The target is a Rieske domain-containing protein from Pseudomonadota, possibly a single domain of a longer chain.

Target sequence: MSDWTPIGNRDQVAPEWPLAATVGTLAIGVYEVDGALHAIEDICPHAQARLSEGFIEGCEVECPLHNAVFDVTSGKHLRGEPCRDVKTFAVRVVDGRVEVQAPG

The binder is a nanobody, numbered sequentially rather than by an antibody scheme.

Starting binder: QVQLQESGGGLVQAGGSLRLSCAASGYTFSTNPMGWYRQAPGKEREFVAAISSYGITNYADSVKGRFTISRDNAKNTVYLQMNSLKPEDTAVYYCAARVLGRNYVTYWGQGTQVTVSS

The site spans the target's loop around Trp17, neighbouring strands, short helical stretches holding Gln12 and Glu53, and the loop bearing Pro64 and Leu65. All structures and binding effects here are a model's plausible estimates, not measurements. The starting binder is the first lead.

## Variant 1

Problem: In which direction does M34V/Y54N push predicted binding?

Solution: Sharply downward, with no reliable pose. Met34 in the binder's CDR1 only grazed target Trp17, but Tyr54 in CDR2 lay against target Glu53, Pro64 and Leu65. Small, polar asparagine probably covers that patch poorly, though either mutation could be responsible.

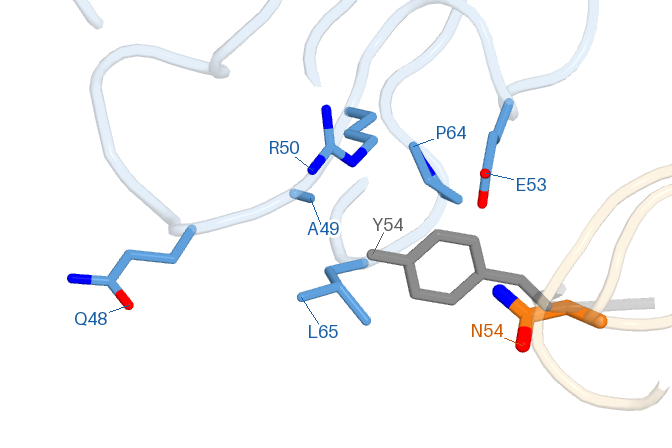
Y54N near target Glu53, Pro64 and Leu65, with the old side chain gray, the new one orange and target residues blue. Dashes in these pictures mark polar contacts in a single prediction; some don't hold up in repeat predictions, and the text doesn't count them.

## Variant 2

Problem: Is predicted binding gained or reduced with P33Y/T106L?

Solution: Reduced. In CDR1, Tyr33 keeps proline's contacts with target Trp17 and Glu53, adding hydrogen bonds to Trp17 and the target's Ser52 backbone. In CDR3, Leu106 touches target Gln12 but cannot form threonine's hydrogen bond. Losing that bond, or proline's rigidity, may outweigh the additions.

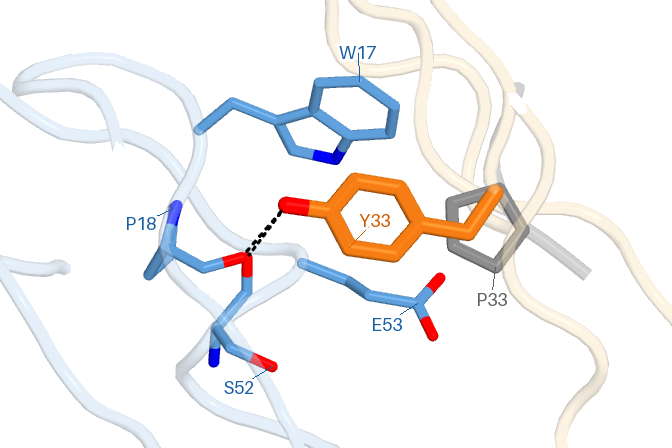
P33Y beside target Trp17, Ser52 and Glu53.

## Variant 3

Problem: Pick the word for the S52D/N58L variant's predicted binding: stronger or weaker?

Solution: Much weaker, and the model cannot place it confidently. In CDR2, Ser52 hydrogen-bonded to the backbone of target Glu53, and Asn58 rested on target Glu16. Aspartate brings negative charge toward a glutamate, while leucine puts a hydrocarbon beside another; both are plausible liabilities.

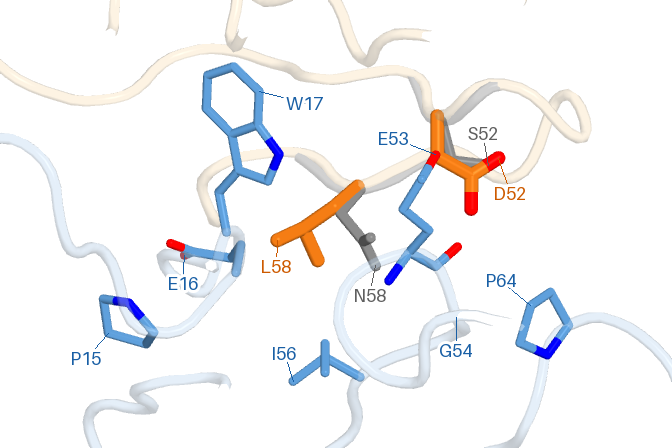
S52D/N58L laid onto the lead's pose, near target Glu16, Trp17 and Glu53.

## Variant 4

Problem: Which way does P33K/N58Y move modelled binding?

Solution: Far downward, leaving no dependable pose. The binder's Pro33 sat against target Trp17 and Glu53, and its Asn58 against target Glu16. Lysine might seem suited to a glutamate, but both replacements need more room, which may be unavailable.

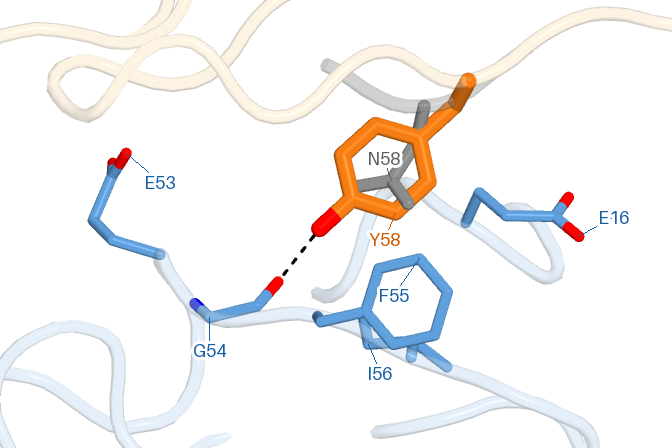
N58Y near target Glu16, Gly54 and Phe55.

## Variant 5

Problem: Does Y104G bring a gain or a reduction in predicted binding?

Solution: A gain, and this becomes the current lead. CDR3 gives up Tyr104's contact with target Ala20, and Gly104 forms a backbone-to-backbone hydrogen bond with target Ile7. The binder's Asn103 now touches target Ala21 and bonds to the Thr22 backbone, although its Pro33 leaves target Glu53. Removing the ring probably lets the loop settle against these strands.

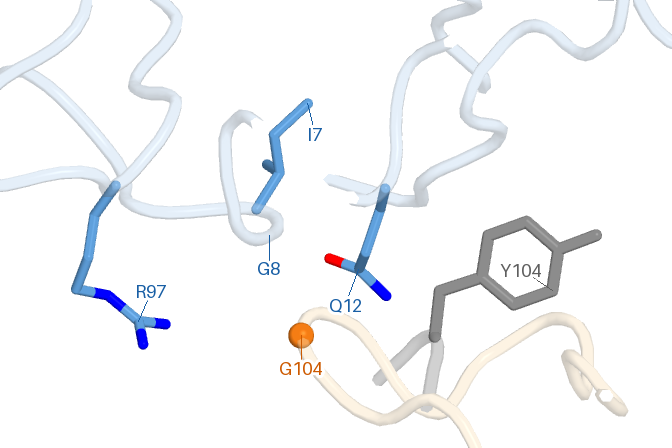
Y104G near target Ile7, Gly8 and Gln12, with the old binder laid onto the new pose.

## Variant 6

Problem: Is N58W/G101L expected to bind more strongly or more weakly?

Solution: Far more weakly; no trustworthy pose emerges. The binder's Asn58 lay on target Glu16, and Gly101 in CDR3 just brushed target Thr22. Tryptophan may crowd the interface, and leucine may restrict a loop that needs glycine's flexibility.

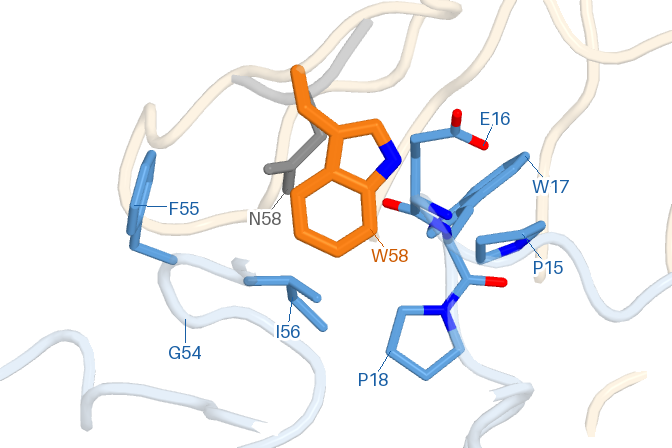
N58W laid onto the lead's pose, near target Glu16, Trp17 and Phe55.

## Variant 7

Problem: In which direction does G35F/G101K push predicted binding?

Solution: Steeply downward, without a confident placement. Gly35 in CDR1 barely reached target Trp17, as Gly101 barely reached target Thr22. Light contact need not mean spare room: a ring at binder position 35 could occupy the space Trp17 needs.

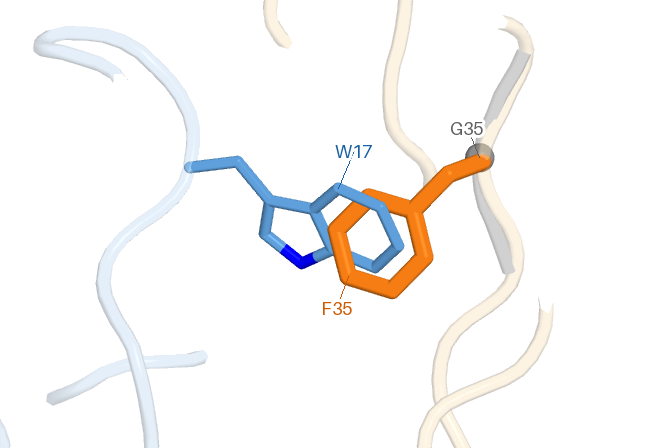
G35F laid onto the lead's pose, beside target Trp17.

## Variant 8

Problem: Is predicted binding gained or reduced with I56V/R102E?

Solution: Gained, and both mutations join the current lead. In CDR2, Val56 keeps isoleucine's contacts with target Gly54, Phe55 and Pro64. Position 102 in CDR3 makes no lasting target contact before or after its charge reversal. The contacts do not explain the improvement.

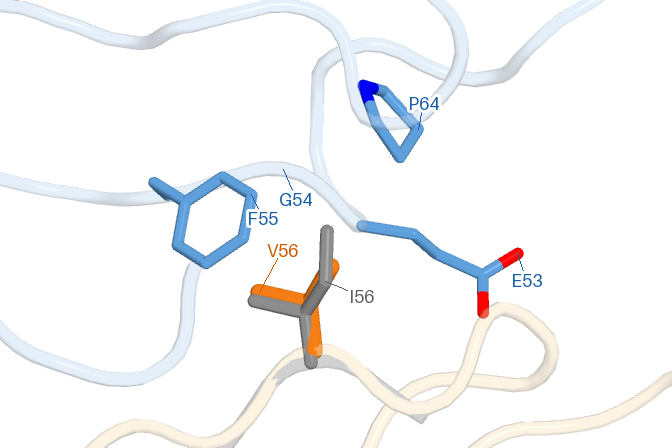
I56V against target Gly54, Phe55 and Pro64.

## Variant 9

Problem: Pick the word for the S53R/N58M variant's predicted binding: stronger or weaker?

Solution: Weaker. In CDR2, Arg53 retains the backbone hydrogen bond to target Glu53 but loses the one from serine's hydroxyl, and no salt bridge replaces it. The binder's Met58 touches target Glu16 and Ile56, as asparagine did. The missing bond is a likely cost, though methionine's length may also matter.

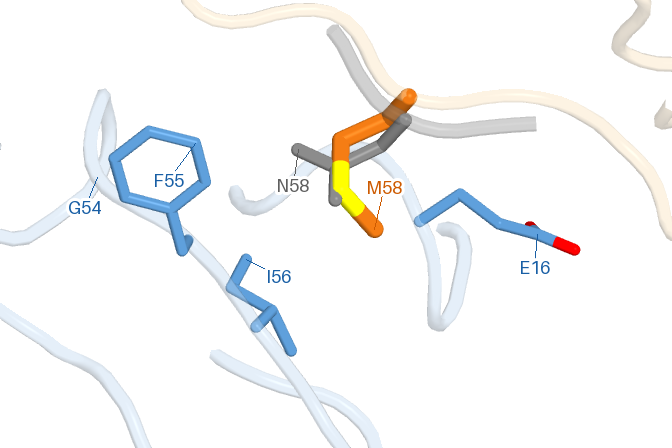
N58M beside target Glu16 and Ile56.

## Variant 10

Problem: Which way does N58W alone move modelled binding?

Solution: Far downward. The binder's Trp58 bonds to the target's Glu16 backbone and reaches Trp17 and Glu53, and binder Ser53 gains a bond to target Arg50. However, position 58 leaves target Ile56, framework Phe47 leaves target Ala14, and binder Val56 leaves target Pro64. The bulky ring seems to shift the binder out of its fit despite the new contacts.

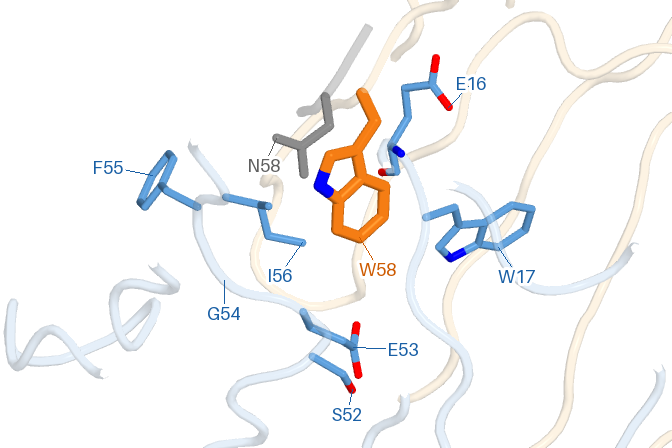
N58W among target Glu16, Trp17 and Glu53.

## Variant 11

Problem: Does S52P/R98T bring a gain or a reduction in predicted binding?

Solution: A large reduction, with the pose left uncertain. Proline lacks the hydroxyl with which binder Ser52 bonded to the target's Glu53 backbone. In CDR3, Arg98 bonded to the backbones of target Gln12 and Pro18 and lay against Trp17, a span probably beyond threonine.

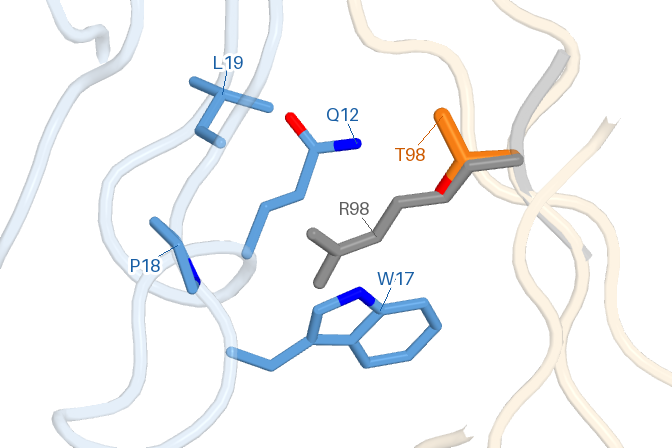
R98T laid onto the lead's pose, near target Gln12, Trp17 and Pro18.

## Variant 12

Problem: Is V56W/R98V expected to bind more strongly or more weakly?

Solution: Far more weakly, and no convincing pose is found. Tryptophan may be too large where binder Val56 met target Gly54, Phe55 and Pro64. Valine's side chain at 98 cannot donate arginine's hydrogen bonds to the target backbone. Either could be enough.

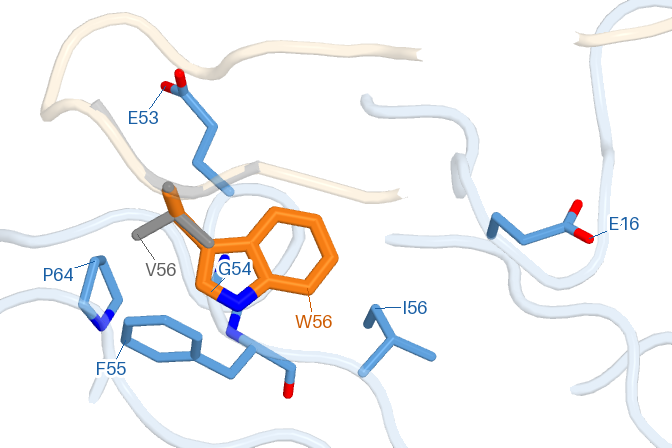
V56W laid onto the lead's pose, near target Gly54, Phe55 and Pro64.

## Variant 13

Problem: In which direction does Y54R push predicted binding?

Solution: Sharply downward. The binder's Arg54 still touches target Pro64 and Leu65 but loses tyrosine's contacts with Ala49 and Glu53. Binder Ser52 also loses its bond to target Glu53, and binder Val56 slips off target Pro64. This single mutation suggests that the flat ring steadies much of CDR2.

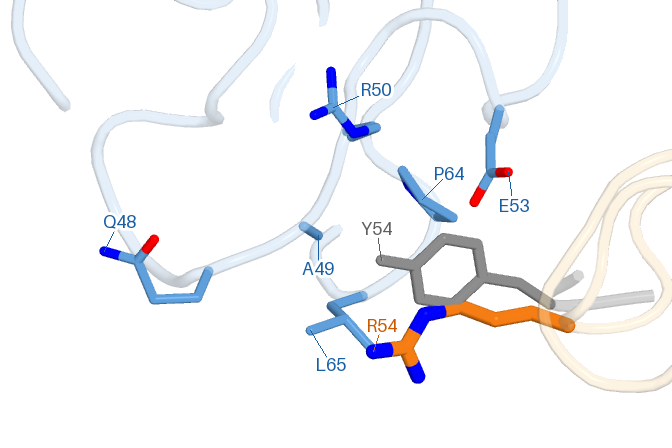
Y54R near target Ala49, Glu53, Pro64 and Leu65.

## Variant 14

Problem: Is predicted binding gained or reduced with R98M/V105N?

Solution: Reduced. The binder's Met98 lies against target Trp17 and Leu19 but forfeits arginine's hydrogen bonds, while its position 105 only skims target Gln12 either way. Binder Pro33 and Thr106 gain contacts, but Asn58 leaves target Ile56, and Asn103 leaves target Ile7 and Ala21. Nonpolar contact apparently cannot replace arginine's polar tip.

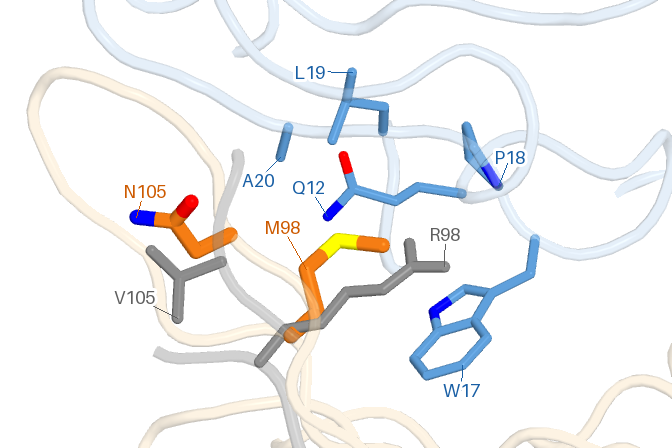
R98M/V105N near target Gln12, Trp17, Pro18 and Leu19.

## Variant 15

Problem: Pick the word for the P33A/G35Y variant's predicted binding: stronger or weaker?

Solution: Much weaker, with no reliable placement. Both CDR1 positions face target Trp17, Pro33 resting on it and Gly35 scarcely touching. Alanine offers less surface and rigidity than proline, while tyrosine may obstruct the target's ring.

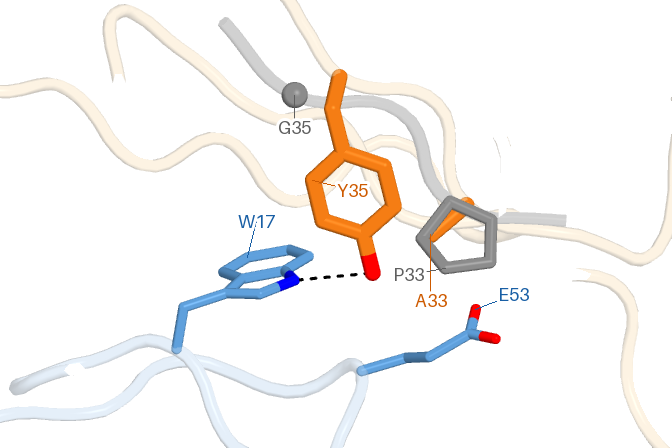
P33A/G35Y near target Trp17 and Glu53.

## Variant 16

Problem: Which way does Y54T/L100E move modelled binding?

Solution: Downward. In CDR3, Glu100 turns leucine's contact with target Arg50 into a salt bridge. But binder Thr54 only brushes target Glu53 and Pro64, and binder Ser52 again loses its hydrogen bond. Removing the ring probably costs more than the salt bridge might return.

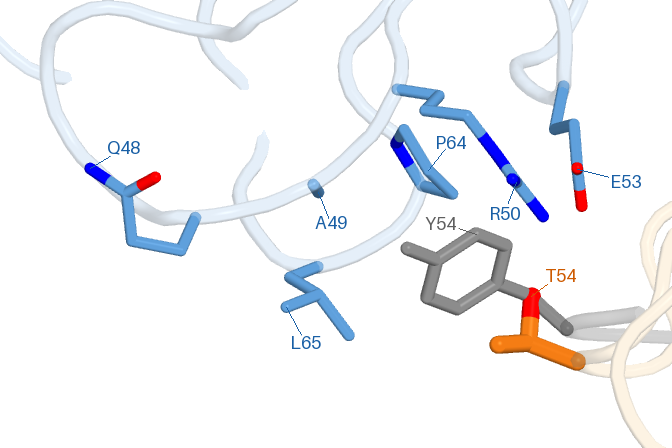
Y54T near target Glu53, Pro64 and Leu65.

## Variant 17

Problem: Does G35F/V105Y bring a gain or a reduction in predicted binding?

Solution: A large reduction, and the pose is unresolved. The binder's Gly35 and Val105 lightly touched target Trp17 and Gln12, respectively. Every variant with a ring at 35 has fared this way, suggesting crowding, although each carried another mutation.

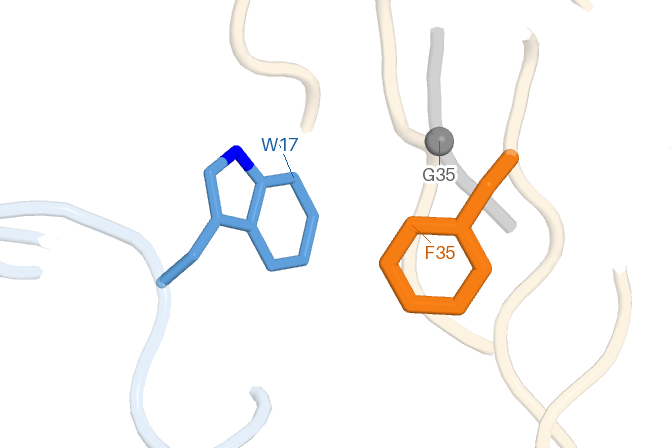
G35F beside target Trp17.

## Variant 18

Problem: Is N58G/L100Y expected to bind more strongly or more weakly?

Solution: More strongly, so it becomes the current lead. The binder's Tyr100 keeps the contact with target Arg50, adds Ala20 and Glu53, and hydrogen-bonds to Glu53. Its Gly58 barely meets target Glu16. There are apparent costs: framework Asp61 nears the like-charged Glu16, and binder Tyr54 and Val56 leave target Ala49 and Pro64, respectively. Tyrosine's reach and hydroxyl plausibly help, but neither mutation is tested alone.

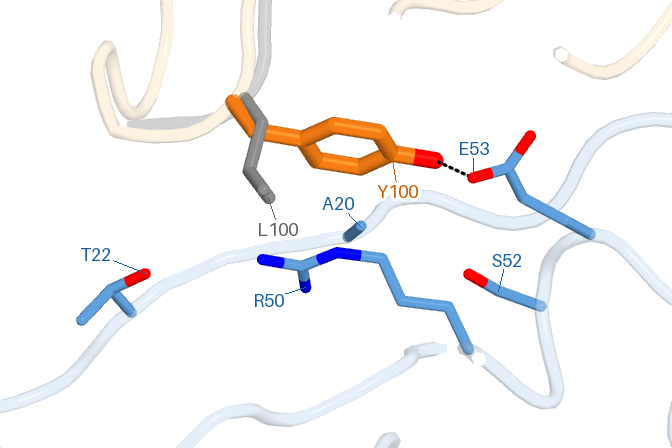
L100Y among target Ala20, Arg50 and Glu53.

## What the target wants

The best design overall carries I56V/N58G/L100Y/R102E/Y104G. It has a confidently modelled interface and is predicted to bind far better than the starting binder.

Final binder: QVQLQESGGGLVQAGGSLRLSCAASGYTFSTNPMGWYRQAPGKEREFVAAISSYGVTGYADSVKGRFTISRDNAKNTVYLQMNSLKPEDTAVYYCAARVYGENGVTYWGQGTQVTVSS

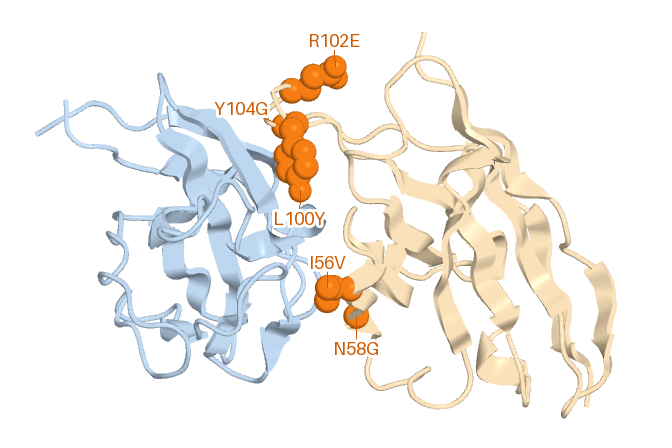
The final complex, with the target pale blue, the binder pale orange and side chains that differ from the start as orange spheres.

The predictions favor enclosing target Trp17 with the binder's Pro33, Tyr37, Phe47, Ala50, Ala96 and Arg98, with glycine left at 35. They favor arginine at 98 for its bonds to the target's Gln12 and Pro18 backbones, with binder Thr106 also bonding to Gln12.

Around target Glu53, the preferred binder side chains carry hydroxyls: serines at 52 and 53 and tyrosine at 100. Position 54 is best served by tyrosine's ring over target Pro64 and Leu65, and 56 by a compact hydrophobic residue beside target Phe55. Glycine at 104 appears to let CDR3 bond to the target's strands.

The predictions disfavor bulk at binder position 58 and replacing Tyr54, both shown by single mutations. Less certainly, since the evidence comes from pairs, they disfavor rings at 35, large side chains at 101, and giving up Pro33, Ser52 or Arg98.